User: I want to learn what makes a binder better against a DGC domain protein from Syntrophoarchaeum. The starting design is an 88-residue minibinder. How does it sit on the target?
Target sequence: MRALSETVIRYRVADIPMTTDKLVIEGVRGGRRKPICLFPCSGFNIPGEAARRASAIISEEIFPDISETLGIVELTRAFIDGNTPSFRKKLGKQKVITVDGCSYQCAREFITRFLRIEPEREIVIGLGGNREEEASKLTRTRKEDIDRAVLLIKECIEEIYPKSG
Starting binder sequence: MRFDFDDFDRDFDEFFRERDFDPSDRSAIRALKRFFEAAEDSDKRDFLEIEYQIIEEAEENARDDEEREKASRAFHRFLFNYFRKNDQ

Modelled complex:
């Protein structure tokens, strides 16, 4: 019986691999360069998962014409395949928004220190204020965590591309 | 807003030592490190397998989201250092 629960938990934690595979293929091979790249971290804590899932929602559903998601996972694939210079060249022509789960800003460090790109914006998701600090009992990402991250990213993109002012 | 990645290794070692893990085989980070160090070209293409293994080990070893955060930072630190040392 525990195996079924572990499978469900793994699916929720591992949603990113299936989404990431699709985004990597479409983003890298899509041909048309989008002006915005969302660069999420690969954290497996709640705000890290929220950062990745929210980035996918933004680029696939809310702003698909102007944004795409390429993060640490896609950078790792590019590195393994010997394609880091091409990956850097692509992101260097975009407005990169780093989307980190926590204040360590690992995604930002990859962009600035490894790829030598200046991000247009830096987002830190964190745990929302409504989440009680019951850290010892927080074990899964909720829809509210993802919705909050979506709002943060959406507001950031709207600052870059404001409606008439 | 810059963080000192060099202090991260001490927290990583304490995180896994406090859980009485086998220091040679117990962590997702050590599994990833071994994979990258031992990988041939064909093995390097299975990135999803590495990510699933890291997530599984972190989920098995971390008791709450605070511990997942520490493991996530250790994972990113390892990956960053590996890329810098092996960048072509």
């Amino acid at each position: 019986m525990r195996a079924l629960s572990e499978t469900v938990i793994r699916y929720r934690v591992a949603d990113i691999p299936m989404t990431t595979d699709k985004l990597v293929i479409e983003g890298v091979r899509g041909g048309r360069r989008k002006p915005i790249c969302l660069f999420p971290c690969s954290g497996f804590n709640i705000p890290g998962e929220a950062a990745r899932r929210a980035s996918a929602i933004i680029s696939e559903e809310i702003f698909p014409d102007i944004s795409e998601t390429l993060g640490i996972v896609e950078l790792t694939r590019a590195f393994i395949d010997g394609n880091t210079p091409s990956f850097r060249k692509k992101l260097g022509k975009q407005k990169v928004i780093t989307v980190d789960g926590c204040s360590y800003q690992c995604a930002r460090e990859f962009i600035t220190r490894f790829l030598r790109i200046e991000p247009e914006r830096e987002i830190v998701i964190g745990l929302g204020g409504n989440r009680e600090e019951e850290a010892s009992k927080l074990t899964r990402t909720r829809k509210e965590d993802i919705d909050r991250a979506v709002l943060l990213i959406k507001e950031c993109i709207e600052e870059i591309y404001p409606k008439s002012g | 807003m810059r963080f000192d990645f060099d202090d991260f290794d001490r927290d990583f070692d304490e995180f896994f030592r406090e859980r009485d893990f086998d220091p040679s085989d117990r962590s997702a980070i050590r599994a990833l490190k071994r994979f990258f160090e031992a990988a041939e070209d064909s093995d390097k293409r299975d990135f999803l397998e590495i990510e699933y293994q890291i997530i599984e080990e972190a989920e098995e070893n971390a008791r709450d989201d605070e511990e997942r955060e520490k493991a996530s930072r250790a994972f990113h630190r390892f990956l960053f250092n590996y890329f810098r040392k092996n960048d072509q």

Reply: It is a small helical protein, and its last long helix lies along the target. On that helix, binder F80 and F83 pack among target F110, R113 and F114, with F83 also reaching L75, T76 and F79. Binder S72 and H76 hydrogen-bond to the backbone of the target loop around S42, G43 and F44, and D65 does the same at I46. Elsewhere, binder F36 rests on target I80, F47 on V73 and T76, and I54 and A58 on F44. All of this is computed, not measured: the complexes are predicted structures, and each variant is judged by how its predicted interface scores. Whether any of them really binds is unknown.

User: Take L48N plus D87Q first. L48 is on the third helix, and D87 is near the C-terminal end.

Reply: This variant comes out ahead in the prediction, so both changes are carried forward. L48 packs on target P17, whereas N48 hydrogen-bonds to T19. Q87 still packs on F114, as D87 did, but without the negative charge. The pose also shifts, and binder F35 now packs on V73 and T76, so the gain can't be assigned to either change.

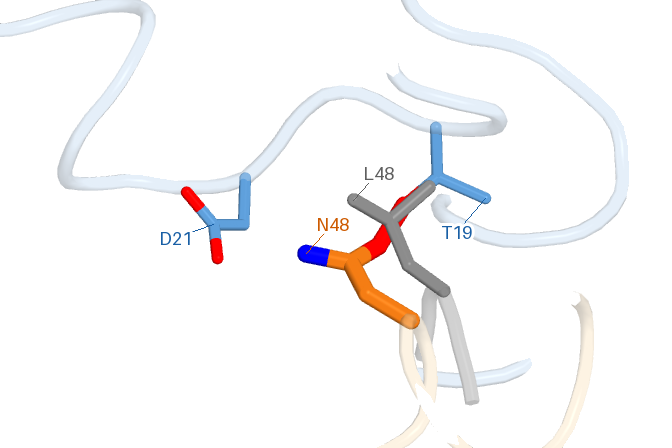
L48N, with the old side chain in gray, the new one in orange and target residues T19 and D21 in blue. Only one of the repeated predictions is pictured each time, with dashes for its possible hydrogen bonds; the text follows the consensus of the predictions, so the two can differ.

User: Next, K44D plus D65E. What happens there?

Reply: The modelled interface improves again, and the working design takes on both changes. Residue 44 sits in a loop with no steady target contact before or after. At the start of the last helix, E65 keeps D65's hydrogen bond to the backbone of I46, adds one to N45, and packs against L127, A135 and L138 as well. Glutamate's longer side chain probably helps it reach them, though the two changes were not separated.

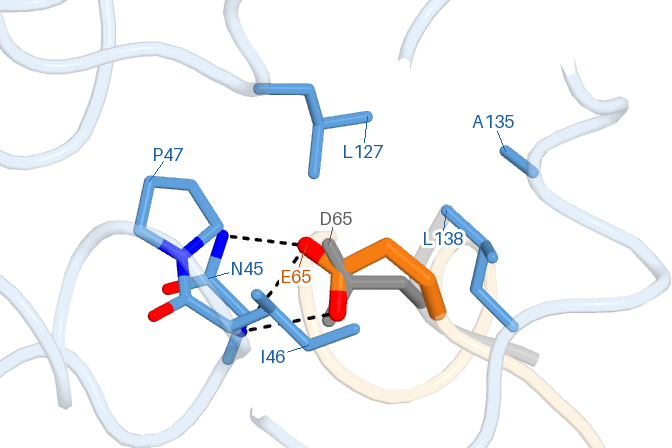
D65E beside target residues N45, I46, P47, L127, A135 and L138.

User: E59 is on the third helix, close to target R140 and E49. What does E59Y do?

Reply: It comes out behind in the prediction, and E59 stays. E59 forms a salt bridge with R140, despite having the like-charged E49 nearby. Y59 still packs on R140 but has no negative charge to pair with it, which is a likely part of the loss. E65 also loses its hydrogen bond to N45.

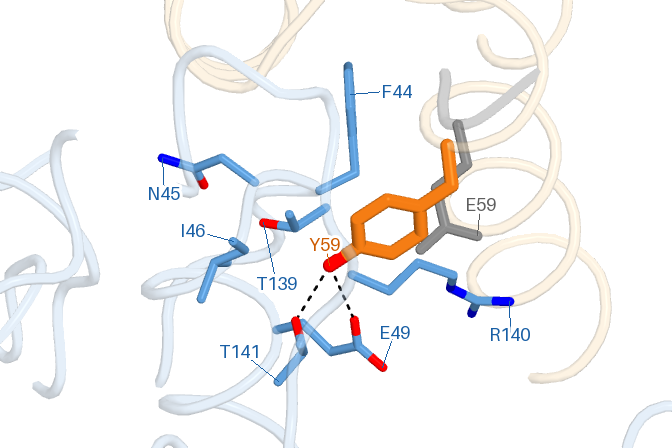
E59Y, with target residues F44, N45, I46, E49, T139, R140 and T141.

User: And E69T with L79A, both on the last helix?

Reply: Predicted affinity is lower, so the working design is unchanged. T69 keeps the packing on target N45 and adds a hydrogen bond to it. L79 packs on F110, but the much smaller A79 hardly reaches it. That lost packing may be what hurts, but this pair alone can't show it.

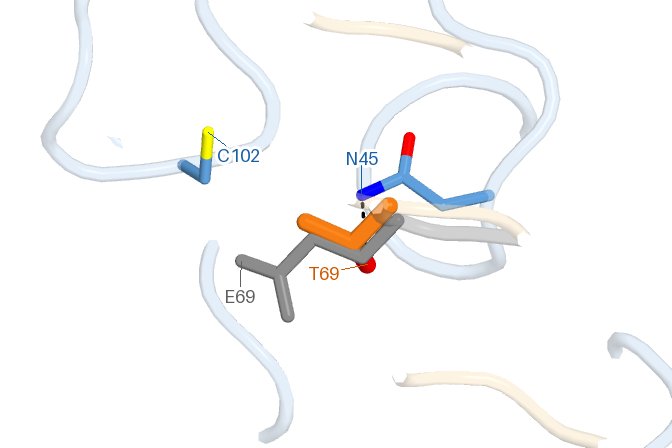
E69T, with target residues N45 and C102.

User: Then what about L79V by itself?

Reply: This one is behind too, and L79 remains. V79 still packs on F110, so the listed contact survives. Valine is smaller than leucine and may fill the space less well, but the contacts don't settle it. Nearby, F36 swaps its contact with I80 for one with T76.

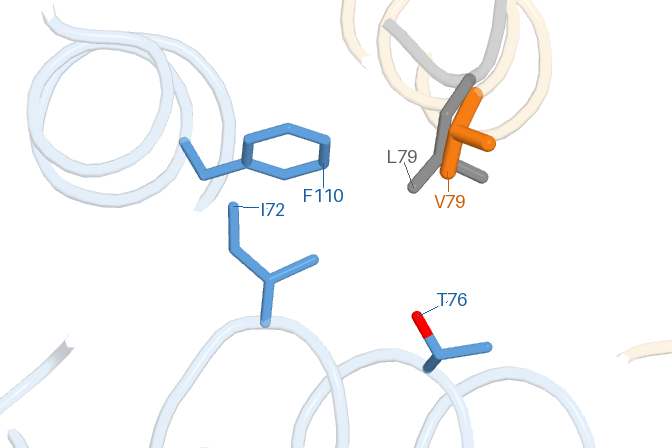
L79V, with target residues I72, T76 and F110.

User: Try E59M plus R73L. R73 is the last-helix residue next to target Y104.

Reply: The modelled interface deteriorates sharply, and neither change is kept. M59 packs on F44 instead of R140, and the salt bridge is gone. L73 still packs on Y104 but loses R73's hydrogen bond to it. Both replacements trade a charged side chain for a greasy one that can't make those polar contacts, a plausible reason for the drop, although their shares are unknown.

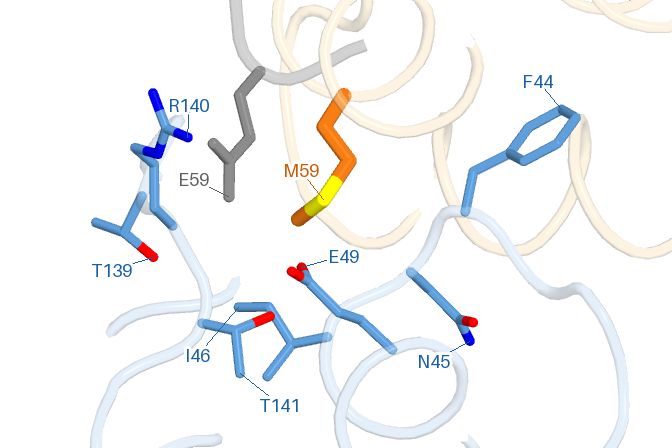
E59M, with target residues F44, N45, I46, E49, T139, R140 and T141.

User: What of E66R plus F83N?

Reply: That variant falls far behind in the prediction, so the working design stays put. E66 packs on target A135, while R66 only grazes A135 and S136. F83 sits among L75, T76, F79, F110 and F114. N83 gains a hydrogen bond to T76 but gives up L75 and F110. A small polar side chain is a poor match for such a greasy pocket, which probably matters here, though E66R may contribute.

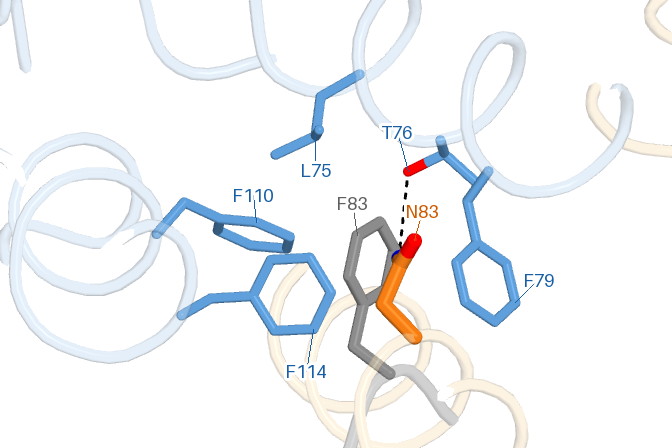
F83N, with target residues L75, T76, F79, F110 and F114.

User: Now A39L, on the second helix, where A39 packs on target I80.

Reply: It comes out ahead in the prediction and joins the working design. L39 keeps I80 and adds packing on T76, and the binder's backbone at 39 now hydrogen-bonds to R77. F36 picks up T76 as well. The likely reason is simple: leucine offers more hydrophobic surface than alanine on this side of the target.

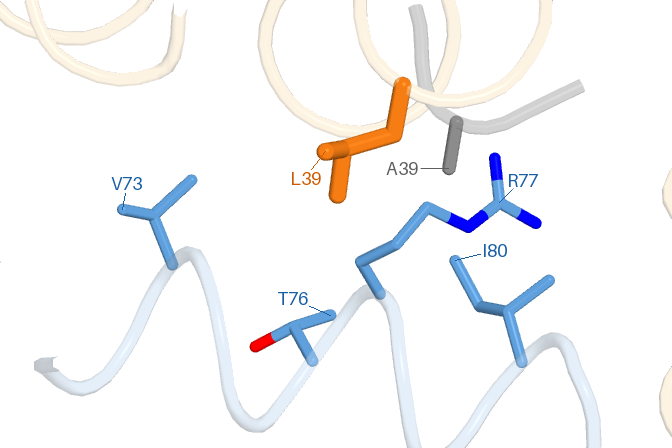
A39L, with target residues V73, T76, R77 and I80.

User: One helical turn earlier is F35, which packs on V73 and T76. How does F35K do?

Reply: Much worse: predicted affinity drops a long way, and F35 stays. K35 has no steady target contact, and the pose shifts. F36 loses I80, L39 loses T76, and A31 loses F44. Swapping a large aromatic ring for a charged chain likely removes an anchor that the neighboring contacts depend on.

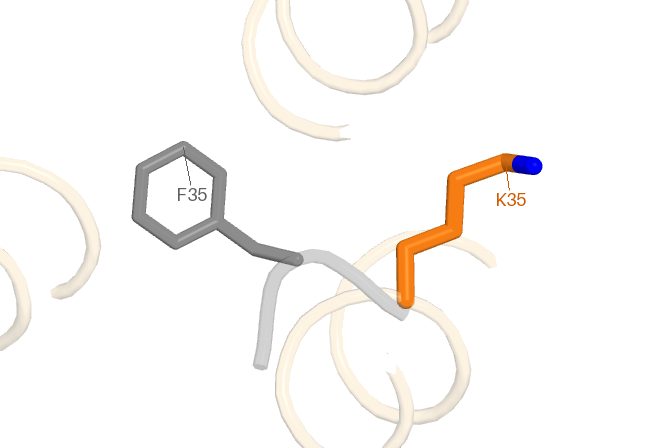
F35K, with no target residue close enough to be drawn.

User: Consider F3Y plus F83M. F3 is in the N-terminal loop and has no steady target contact in the working design.

Reply: The prediction puts this variant level with the working design, which therefore stays as it is. Y3 packs on I80 and forms a backbone-to-backbone hydrogen bond with it. M83 keeps L75, F79, F110 and F114 but lets go of T76. Methionine is also large and hydrophobic, which may be why it is tolerated, unless a gain at Y3 hides a cost.

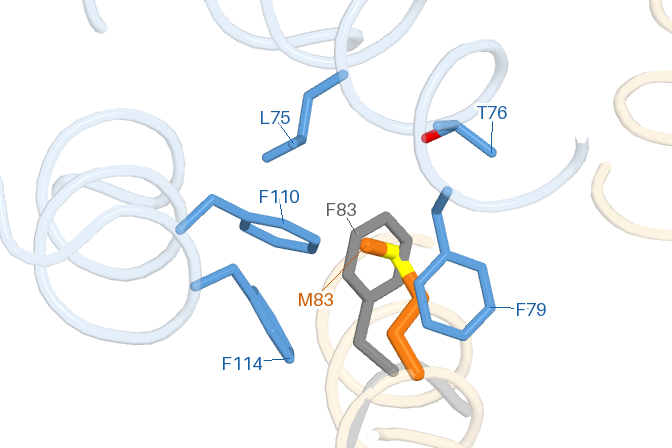
F83M, with target residues L75, T76, F79, F110 and F114.

User: And F3Y combined with E59Y?

Reply: Behind the working design in the prediction, so neither change is adopted. This time Y3 has no steady contact. Y59 hydrogen-bonds to E49 and T141 and packs on R140, yet the salt bridge to R140 is missing. Those new hydrogen bonds evidently don't make up the difference. The result agrees with E59Y alone, which also lost ground.

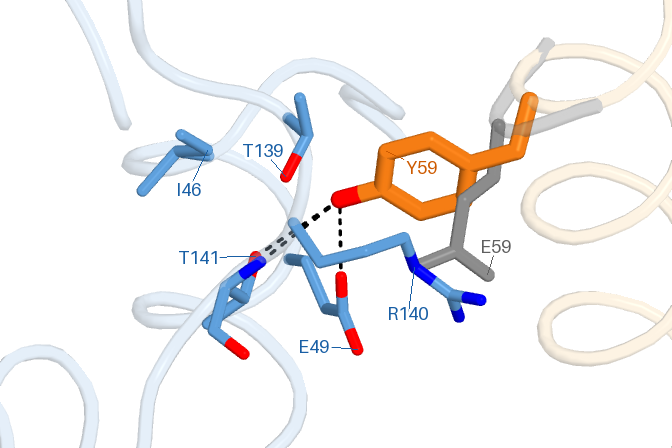
E59Y, with target residues I46, E49, T139, R140 and T141.

User: What if the charge at 59 is kept, with E59D plus R63P?

Reply: The modelled interface still deteriorates, and the working design holds. D59 has the same charge as E59 but a shorter side chain, and it makes no steady target contact, so the salt bridge to R140 and the hydrogen bond to the backbone of T141 both go. Reach seems to matter as well as charge. R63 and P63 each only brush the target, but a proline could have effects of its own, so the blame is shared.

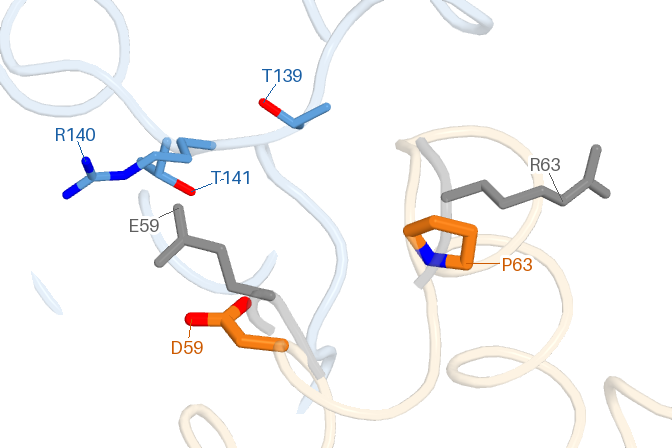
E59D and R63P, with target residues T139, R140 and T141.

User: Next is S72Q plus Q87D. S72 is the one that hydrogen-bonds to the backbone of F44.

Reply: Predicted affinity is far lower, and both original residues remain. Oddly, Q72 keeps that hydrogen bond and adds another to the backbone of N45, while D87 packs on F114 just as Q87 does. A31 loses its packing on F44. These contacts don't explain so large a drop. The bulkier glutamine might crowd the loop, but that is a guess.

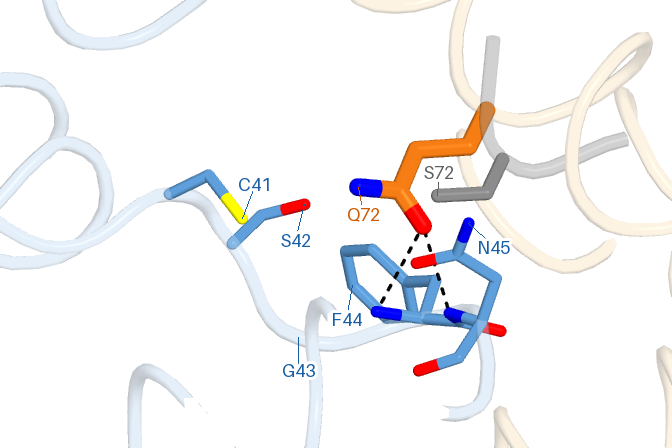
S72Q, with target residues C41, S42, G43, F44 and N45.

User: How about R68Y plus F83V, both on the last helix?

Reply: This pair lands far behind in the prediction and is not kept. The model doesn't place either new side chain reliably, so only the old contacts can be discussed. R68 forms a salt bridge with E49 and hydrogen-bonds to the backbone of F44 and T139, and tyrosine can't replace that positive charge. F83 fills the greasy pocket, and valine is much smaller. Either loss could matter, and the variant doesn't separate them.

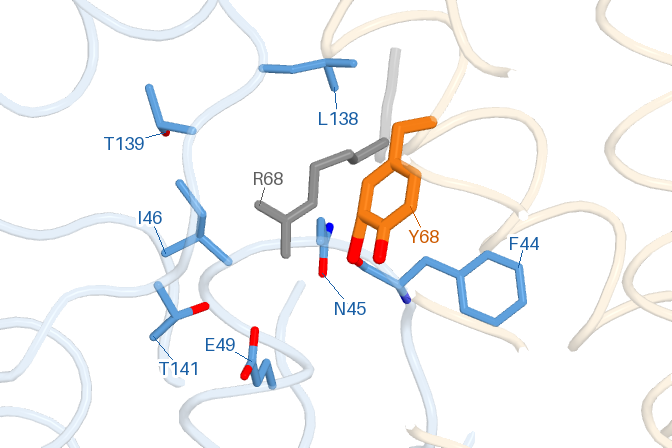
R68Y, with target residues F44, N45, I46, E49, L138, T139 and T141.

User: What about S42G, in a binder loop?

Reply: No real difference in the prediction, and the working design keeps S42. The binder's S42 only grazes target R77, and G42 has no steady contact, so there is little here to lose.

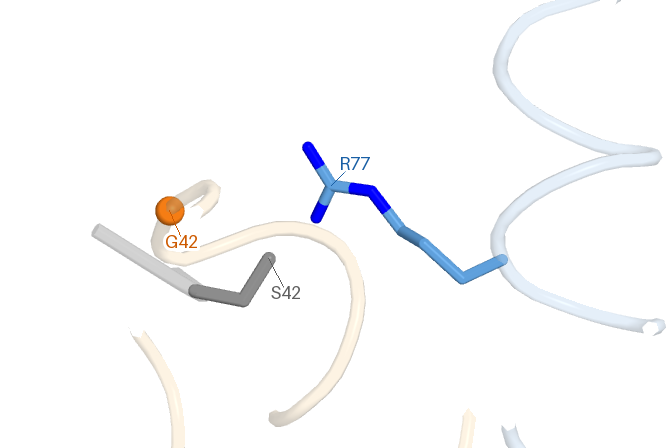
S42G, with target residue R77.

User: N48 now hydrogen-bonds to target R52 and E60. What does N48R do?

Reply: It comes out behind in the prediction, so N48 stays. R48 forms a salt bridge with E60 but drops the hydrogen bond to R52. Putting a positive charge near another arginine is a probable drawback. E59 also loses its packing on R140.

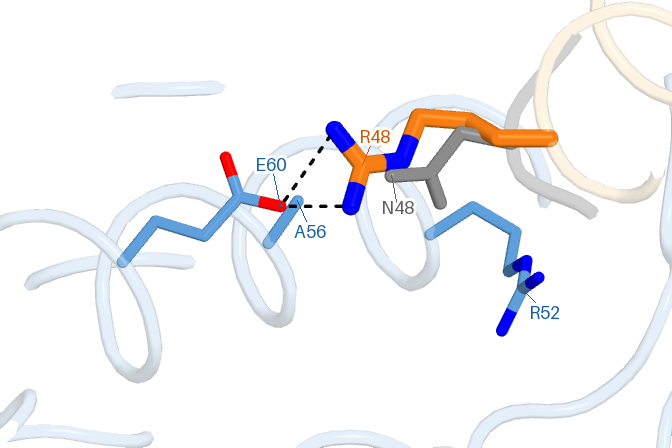
N48R, with target residues R52, A56 and E60.

User: Then F83Y plus N86W, toward the end of the last helix?

Reply: The two designs are about even in the prediction, and the working design is retained. Y83 keeps all of F83's packing and adds hydrogen bonds to T76, both side chain and backbone. W86 packs on F79, as N86 does. Against that, R68 loses its salt bridge with E49 and E59 its packing on R140, which may offset the gains.

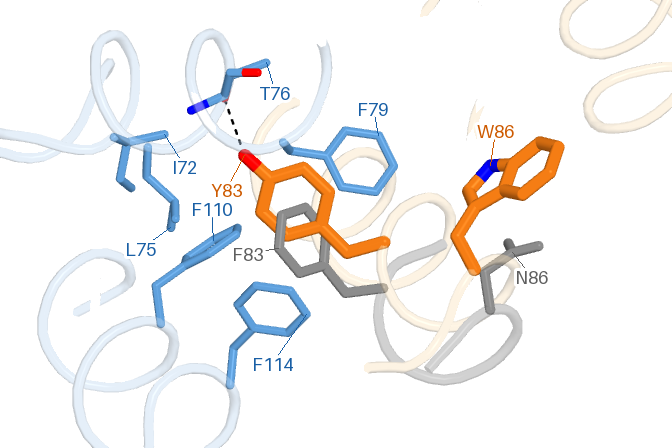
F83Y and N86W, with target residues I72, L75, T76, F79, F110 and F114.

User: And R2K, near the N-terminus?

Reply: Essentially unchanged in the prediction, so R2 stays. Neither side chain has a steady target contact, and both carry a positive charge.

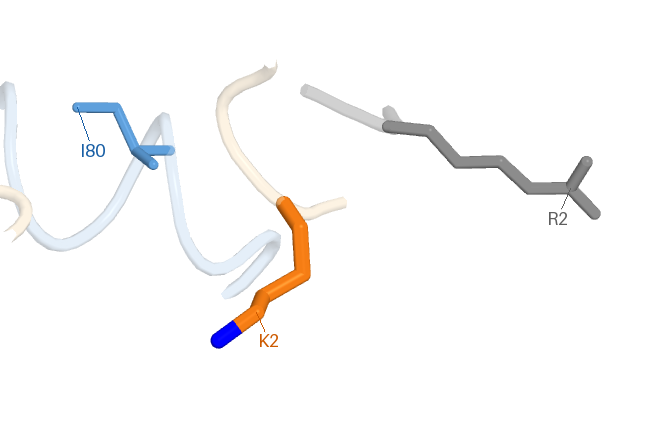
R2K, with target residue I80.

User: Which design is best overall, and how does it differ from the start?

Reply: It is the working design carrying A39L, K44D, L48N, D65E and D87Q, and its predicted affinity is far higher than the starting design's. Its modelled interface is confident, but that is still not evidence of real binding.
Final binder sequence: MRFDFDDFDRDFDEFFRERDFDPSDRSAIRALKRFFEALEDSDDRDFNEIEYQIIEEAEENARDEEEREKASRAFHRFLFNYFRKNQQ

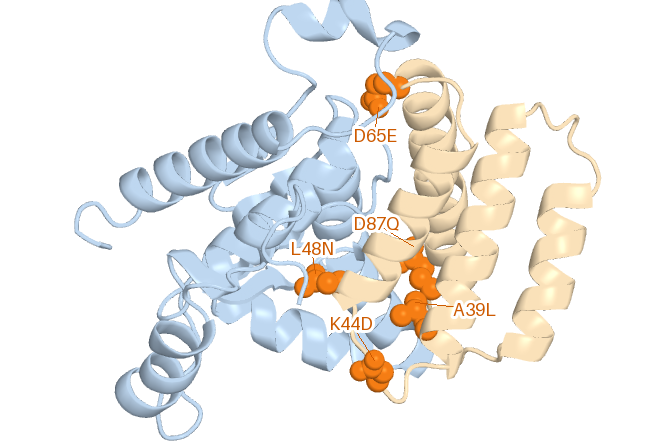
The whole final complex, with the target in pale blue, the binder in pale orange and the side chains that differ from the start as orange spheres.

User: So what does this target want from a binder?

Reply: The predictions favor large hydrophobic side chains against the target's greasy helices. At 35, phenylalanine packs on V73 and T76, and lysine is strongly disfavored. At 39, leucine beats alanine beside T76 and I80. At 79, leucine beats valine against F110. Position 83 seems to need bulk: methionine and tyrosine hold level in pairs, while the pairs with asparagine or valine fall far behind, though their partner changes may share the blame.

Around the target's polar edge, they favor charge and reach that fit the neighbors. Glutamate at 59 suits R140, and tyrosine alone is worse there. Methionine and aspartate also lose, but only in pairs. Asparagine at 48 suits R52 and E60 better than arginine does. Glutamate at 65 spans N45, I46 and L138, although its gain came together with K44D. Arginine at 68 and 73 looks worth keeping for E49 and Y104, and serine at 72 for the F44 loop, but each was changed only alongside something else.

What to avoid, then, is a charged or small polar side chain in the greasy pockets, a greasy one in place of a salt bridge, and a positive charge beside R52. Changes at residues that hardly touch the target, such as R2 and S42, are predicted to make little difference.